Biochemist: The target is the antitoxin ParD from Yersinia pestis.

Target sequence: MAHVTSVTLGEHLTGFVGEMIQSGRYGNISEVLRDALRLMEAREQRVQHVRDMVLAGTNVPVSHRLMDEIFSAAVKDTSV

Starting minibinder sequence: SKEEKIKELKKLRKLFKKVSKESKNKKALNLAILIVMALKIKDREEREAAIETIEKIIEKLGNKKEKKLLMEMLEVVEKLIE

Folding the sequences together gives this model.
């Protein structure tokens, strides 16, 4: 079931949405907002996945060789 | 500065070795590993979520010496990612 909702975007976001429609990337405001919300949802899912991986990682061993590689790479990246 | 970051990385390596040598608790060692691995996370929001989650787990540890060392590691990592 479709719902009609009114939102106030402010001047900057209204201009951005207008640019997206004028460029032809989106057909209307609803398409812009839907795509924006899907991007937010995907981002939140990635963030939650990281939290879950950290919790699981408290029980998973990692080799000392990998740790040496991580430190060496970090030093090398910083030096450049 | 690059020199300051290299100094912090060396400090992080020393702290990791100290946790690895002194910890009888597998969980504390795994947390130390996760702290260092957070440096490899490129996305800012994912990295911040990882660090926040690790910090919450550390706060629940009972061993004060392990907690102190792990919190020092977190502090160093936070300086490195600024």
């Amino acid at each position: 079931m479709a719902h009609v909702t009114s939102v106030t975007l402010g001047e900057h976001l209204t201009g951005f949405v207008g640019e997206m429609i004028q460029s032809g990337r989106y057909g209307n405001i609803s398409e812009v907002l839907r795509d924006a919300l899907r991007l937010m949802e995907a981002r939140e899912q990635r963030v939650q996945h990281v939290r879950d991986m950290v919790l699981a990682g408290t029980n998973v061993p990692v080799s000392h060789r990998l740790m040496d590689e991580i430190f060496s790479a970090a030093v090398k990246d910083t030096s450049v | 500065s690059k020199e300051e970051k290299i100094k912090e990385l060396k400090k992080l390596r020393k702290l990791f070795k100290k946790v690895s040598k002194e910890s009888k608790n597998k969980k504390a060692l795994n947390l130390a590993i996760l702290i260092v691995m957070a440096l490899k996370i490129k996305d800012r929001e994912e990295r911040e979520a990882a660090i926040e989650t690790i910090e919450k787990i550390i706060e629940k540890l009972g061993n004060k010496k392990e907690k102190k060392l792990l919190m020092e590691m977190l502090e160093v990592v936070e300086k490195l990612i600024e």

All structures and binding effects here are inferred by computation, not measured.

Is the binder with R13K predicted to be weaker or stronger?

Structural biologist: Neither. R13, in the binder's first helix, forms a salt bridge with target D68 and rests against target F71. Lysine keeps the F71 contact but drops the bridge, which suggests that the bridge is dispensable. The starting design remains the baseline, the best so far, on which each variant is built.

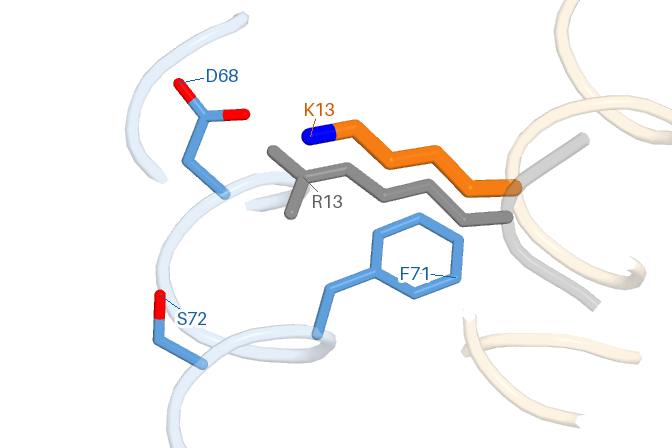
R13K near target D68, F71 and S72, with the old side chain gray, the new one orange and target residues blue. Dashes in these pictures mark polar contacts in a single prediction; the text goes by what most predictions agree on, which may be fewer bonds.

Biochemist: Following M37Q, how does binding compare with the baseline?

Structural biologist: It is predicted to be worse, so M37 stays. This second-helix methionine only grazes target V62 and I70. The variant cannot be placed reliably on the target, but a polar amide plausibly suits those greasy neighbours poorly.

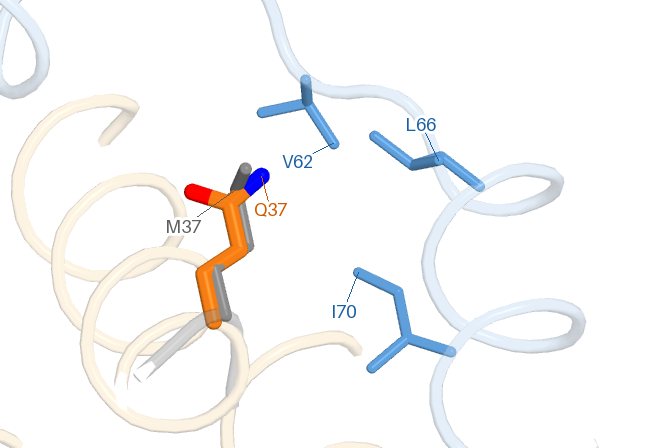
M37Q beside target V62, L66 and I70.

Biochemist: What is the computed effect of K5Q?

Structural biologist: Negative, and it is dropped. Binder K5 lies against T78 in the target's tail. Glutamine is shorter and uncharged, but without a trustworthy model of that complex, I cannot say which difference matters.

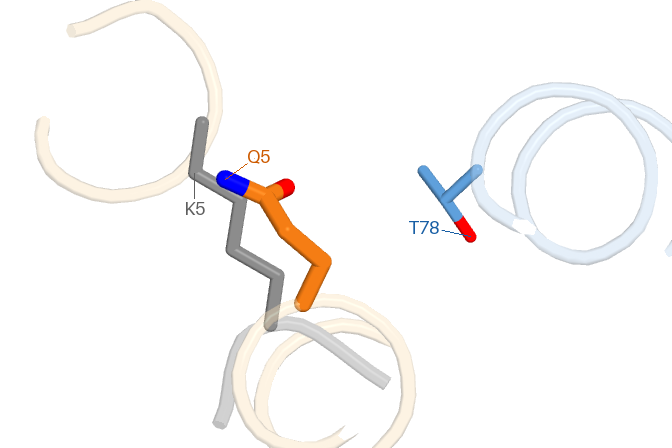
K5Q next to target T78.

Biochemist: Is binding gained or reduced with S20Q?

Structural biologist: Neither; predicted binding is about the same. S20, in the binder's first helix, scarcely reaches target H64, whereas the longer glutamine leans on it and makes a hydrogen bond. Other contacts come and go, and the new bond brings no net benefit, so serine stays.

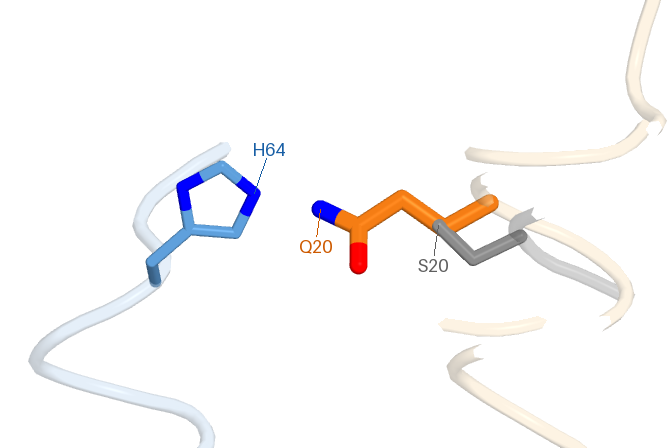
S20Q with target H64.

Biochemist: Does K2E+L12I+K40D push affinity up or down, in your view?

Structural biologist: Down, by prediction, so none is kept. In the baseline, binder K2 hydrogen-bonds to the backbone of target V80, while L12 and K40 meet target F71 and I70, respectively. Two charge reversals and a reshaped hydrophobic side chain arrive together, and the variant's placement is uncertain, so the blame cannot be divided.

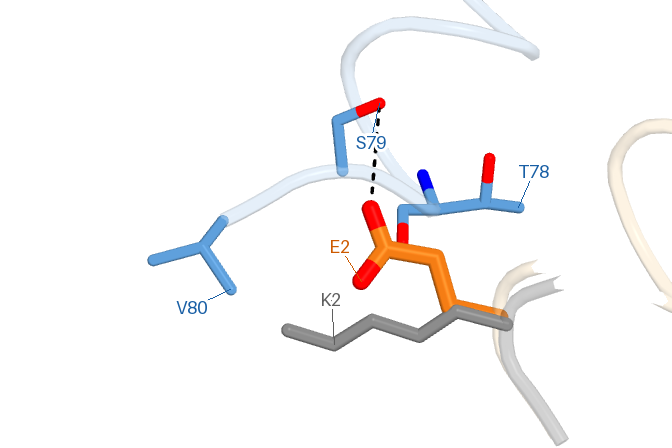
K2E near target T78, S79 and V80.

Biochemist: Weaker or stronger with V76T?

Structural biologist: Neither, as modelled. Position 76 is in the binder's fourth helix, where neither valine nor the similarly shaped threonine touches the target consistently. The baseline stands.

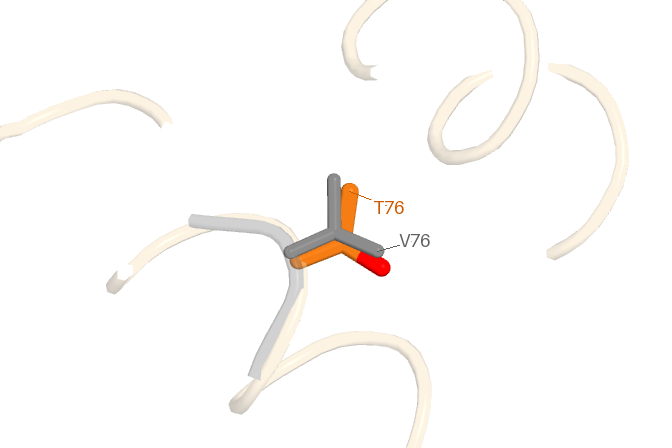
V76T, with no target residue close enough to draw.

Biochemist: How does the binder compare with the baseline after K2R?

Structural biologist: It is expected to bind comparably, and K2 stays. The hydrogen bond from this position moves from the backbone of target V80 to that of S79, apparently an even trade. Elsewhere, binder F16 and K26 pick up target H64 and P61, while R13 loses its bridge to target D68.

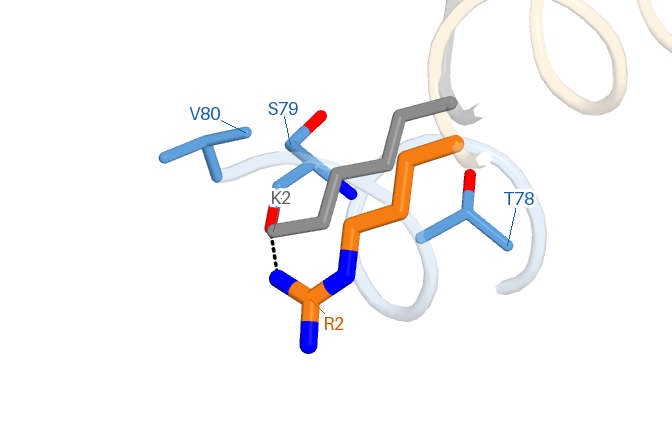
K2R alongside target T78, S79 and V80.

Biochemist: What is the effect of I57L on binding?

Structural biologist: Slightly negative in the prediction, so isoleucine stays. I57, in the binder's third helix, nestles against target V54 and L55. Leucine is similarly hydrophobic but branches differently, so shape may matter here, though there is no dependable structure to show how.

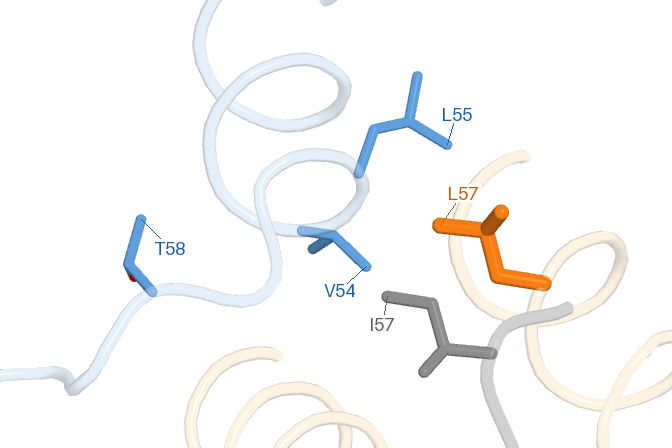
I57L with target V54, L55 and T58.

Biochemist: Is binding gained or reduced with R13M+A50N+I57F?

Structural biologist: Reduced, as computed, and the set is discarded. Methionine cannot form R13's salt bridge to target D68. Asparagine puts a polar group where binder A50 skims target V50 and V54, and phenylalanine adds bulk by target V54 and L55. Any could contribute, since the variant has no reliable bound arrangement to inspect.

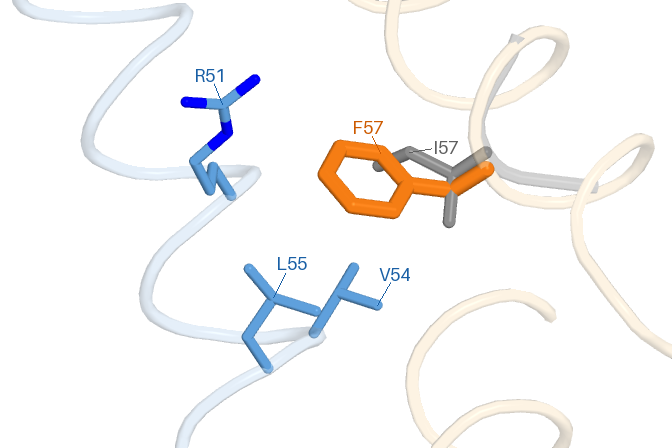
I57F near target R51, V54 and L55, with the old binder laid onto the new pose.

Biochemist: Would you expect N30Y+I33A+K40M to move affinity up or down?

Structural biologist: Down, the prediction says, so the baseline holds. All are in the binder's second helix: N30 brushes target G57, T58 and N59, I33 sits against target V62 and M67, and K40 meets target I70. Alanine may leave a hollow, or tyrosine may crowd the loop, but the complex is too uncertain to tell.

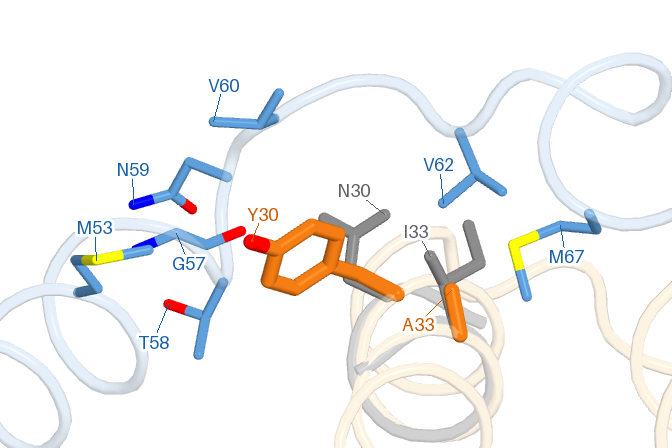
N30Y+I33A by target G57, T58, N59, V62 and M67.

Biochemist: Is the binder weaker or stronger with I33M?

Structural biologist: Far stronger in the prediction, and this becomes the baseline. Methionine touches the same target residues as isoleucine, V62 and M67. Around it, binder L29 now meets target V62, and binder N30 hydrogen-bonds to the backbone of target V60. I infer that the flexible, unbranched side chain lets the target's loop settle more snugly along the second helix.

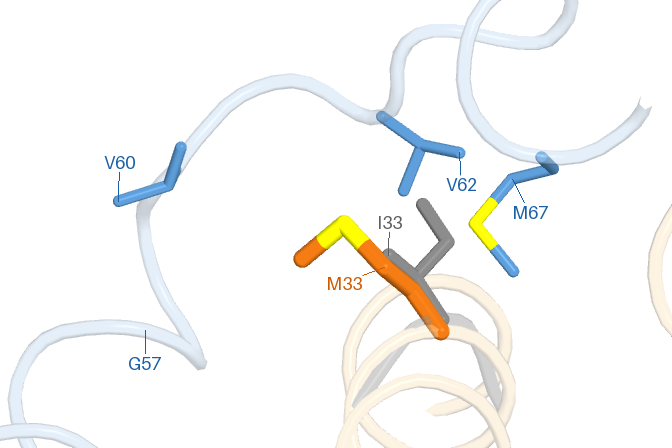
I33M among target G57, V60, V62 and M67.

Biochemist: Following R13K+L34I+E45D, how does binding compare with that baseline?

Structural biologist: It is computed to be worse, so the set is dropped. Binder I34 still touches target V54, G57 and T58, and D45 still pairs with target R43, but K13 loses the bridge to target D68. The new loop contacts of binder L29 and N30 also vanish. Isoleucine's branching near the backbone might disturb that fit, though this variant does not isolate it.

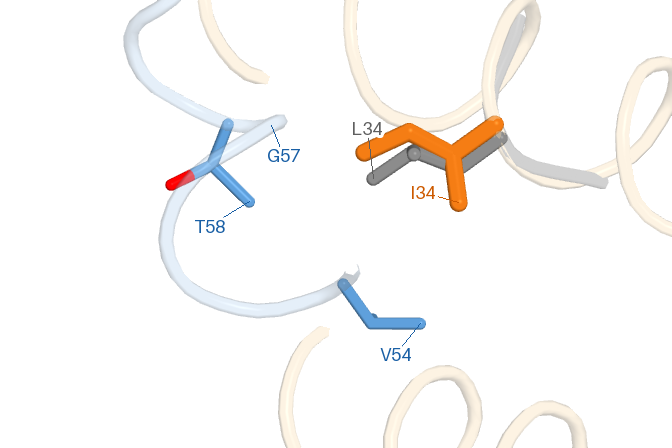
L34I beside target V54, G57 and T58.

Biochemist: Briefly, what does R13E+M33I+K42E do to binding?

Structural biologist: The predicted effect is strongly negative, and none is kept. Restoring isoleucine undoes the earlier favorable mutation, and the loop contacts of binder L29 and N30 disappear, which probably explains much of the fall. E13 also brings a negative charge close to target D68. Position 42, in a binder loop, has no lasting target contact either way.

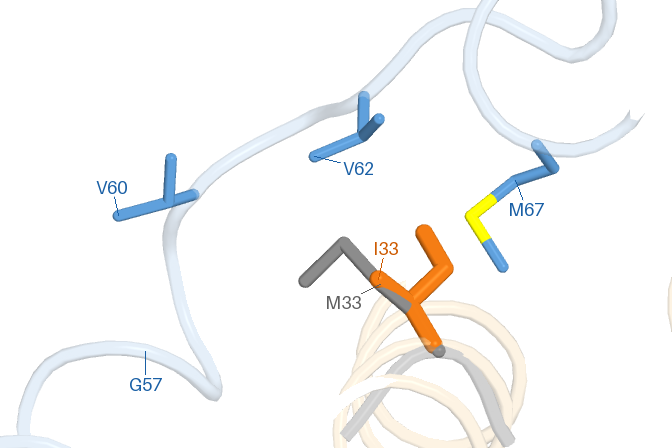
M33I among target G57, V60, V62 and M67.

Biochemist: Is binding gained or reduced with K21N+L29K+E45D?

Structural biologist: Slightly gained, as modelled, and all three enter the baseline. Binder position 21 makes no steady contact before or after, K29 touches target V62 less than leucine does, and D45 preserves the salt bridge with target R43. Meanwhile, binder F16 gains target V62 and H64, and M33 gains target V60. That extra packing may help, but no single mutation can take the credit.

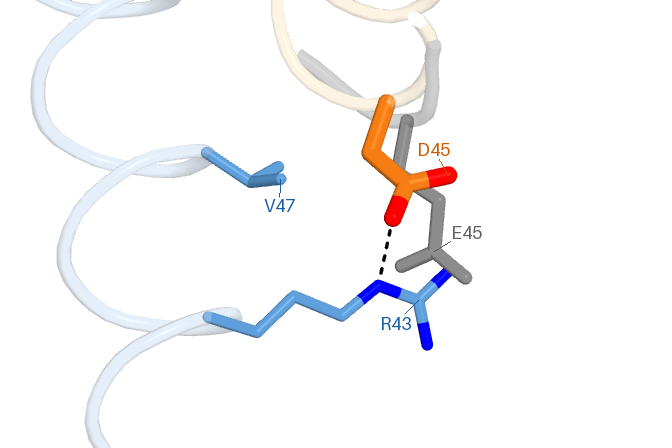
E45D with target R43 and V47.

Biochemist: Which way does R13K+S20K+K26P push affinity?

Structural biologist: Down, by prediction, leaving the baseline as it is. K13 gives up the bridge to target D68. K20 leans on target H64, while binder F16 loses its contact there. Position 26 has no stable target contact in either form, but proline lacks a backbone NH and restricts the chain, so it could alter the second helix.

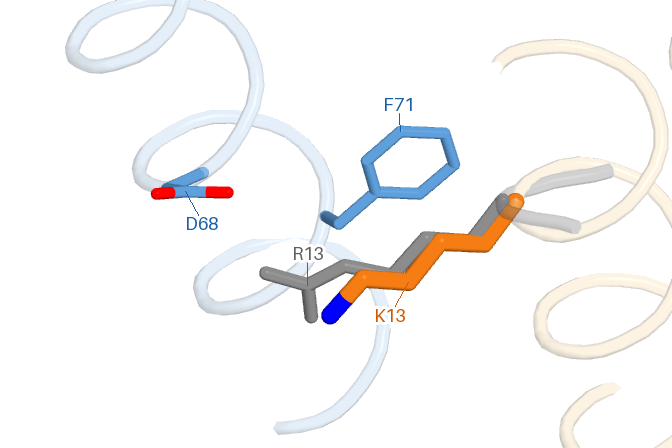
R13K, from R13K+S20K+K26P, near target D68 and F71.

Biochemist: Weaker or stronger with R13K alone on this baseline?

Structural biologist: Neither, as computed, and arginine stays. Lysine again keeps target F71 and loses the bridge to target D68. The preceding loss therefore probably comes from S20K, K26P or the combination.

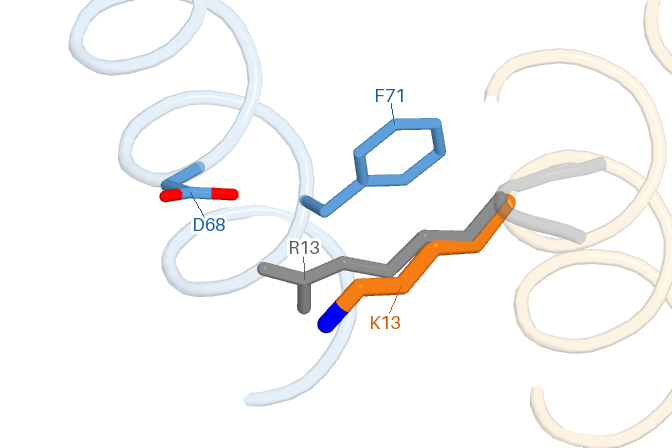
R13K alone, near target D68 and F71.

Biochemist: After I6K, how does the binder compare with the baseline?

Structural biologist: It is predicted to bind better, and the mutation is carried forward. In the first helix, I6 rests on target T78, whereas K6 lies against target V80. Binder K2 loses its hydrogen bond to that tail and K5 its contact, but S20 gains target M67 and K26 hydrogen-bonds to target N59. A long, charged side chain may suit the target's exposed chain end and allow a better fit farther along.

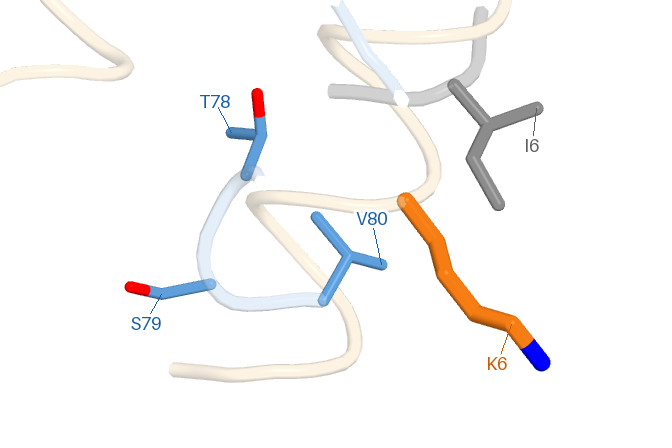
I6K beside target T78, S79 and V80.

Biochemist: What is the effect of R13E+S20K+M33V?

Structural biologist: Neutral, in the prediction, so the baseline is retained. Binder M33 here touches target V62, L66, M67 and I70, while the smaller valine keeps only M67 and I70. E13 lies against target F71 just as arginine does, and K20 forms a salt bridge with target D68. That bridge and new hydrogen bonds from binder K29 and N30 may offset the lost packing.

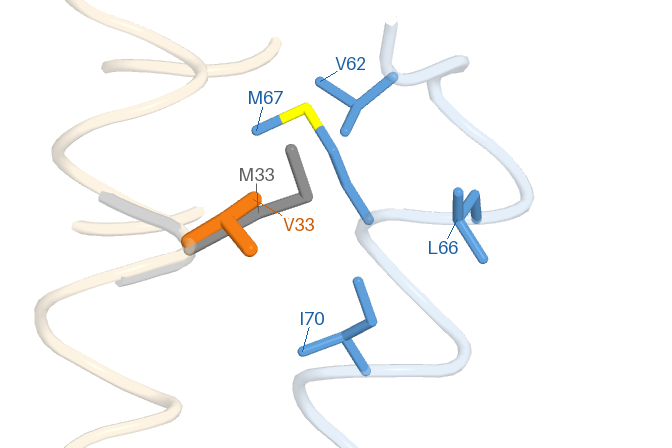
M33V with target V62, L66, M67 and I70.

Biochemist: Is binding gained or reduced with K17E?

Structural biologist: Greatly reduced, as modelled, so lysine stays. K17, in the binder's first helix, has no persistent target contact, but glutamate there sits close to the likewise negative target D68. The binder shifts, with S20 losing target M67 and K26 losing target N59. Repulsion is the likely cause, and a restored bridge from binder R13 to target D68 does not rescue it.

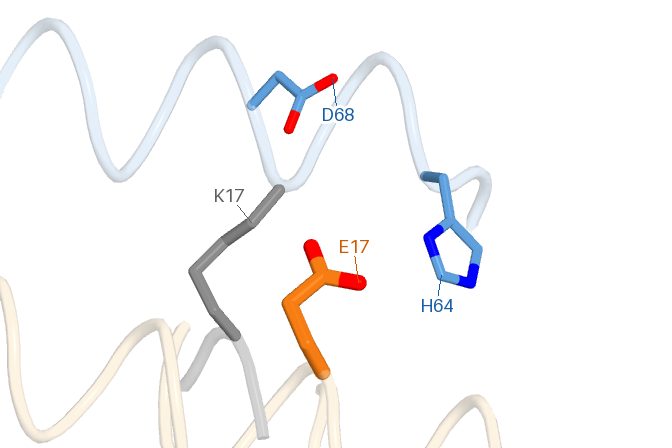
K17E near target H64 and D68.

Biochemist: Which design is best overall?

Structural biologist: The one carrying I6K+K21N+L29K+I33M+E45D. It is predicted to bind far better than the starting design, with moderate confidence in its modelled interface.

Final sequence: SKEEKKKELKKLRKLFKKVSNESKNKKAKNLAMLIVMALKIKDRDEREAAIETIEKIIEKLGNKKEKKLLMEMLEVVEKLIE

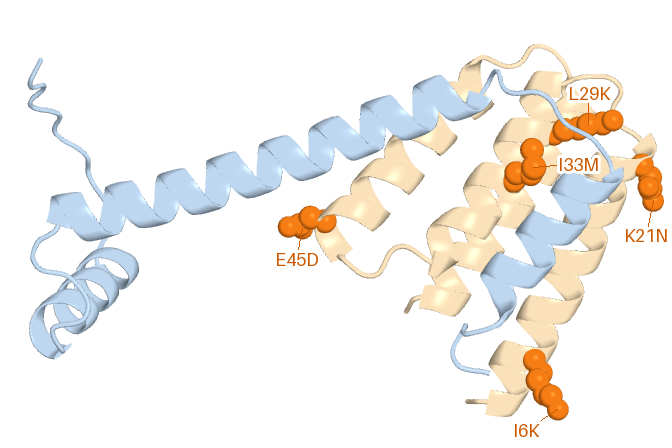
The whole final complex, with the target pale blue, the binder pale orange and side chains that differ from the start as orange spheres.

Biochemist: What does this target want from a binder?

Structural biologist: The predictions favor a long hydrophobic surface with polar edges. Binder L9, L12, F16, V36 and M37 cover target M67, I70, F71, A74 and V75, while binder L34, I54 and I57 cover the patch around target V54 and L55. The clearest preference is for flexible methionine at binder position 33, against target V62 and M67, with N30 nearby hydrogen-bonding to the target's loop backbone. Isoleucine at 33 fares much worse, although valine is tolerated alongside other mutations.

At the edges, the predictions favor lysine at binder position 6, by the target's tail. The final design also sets acidic D43, D45 and E46 opposite target R43 and R46, and uses S20 and K26 to hydrogen-bond with target H64 and N59. The salt bridge from binder position 13 appears optional.

They argue against glutamine in place of binder M37 or K5 and, more mildly, leucine at 57. Above all, they disfavor glutamate at binder position 17, near target D68: a residue's charge can matter even where the original side chain makes no steady contact.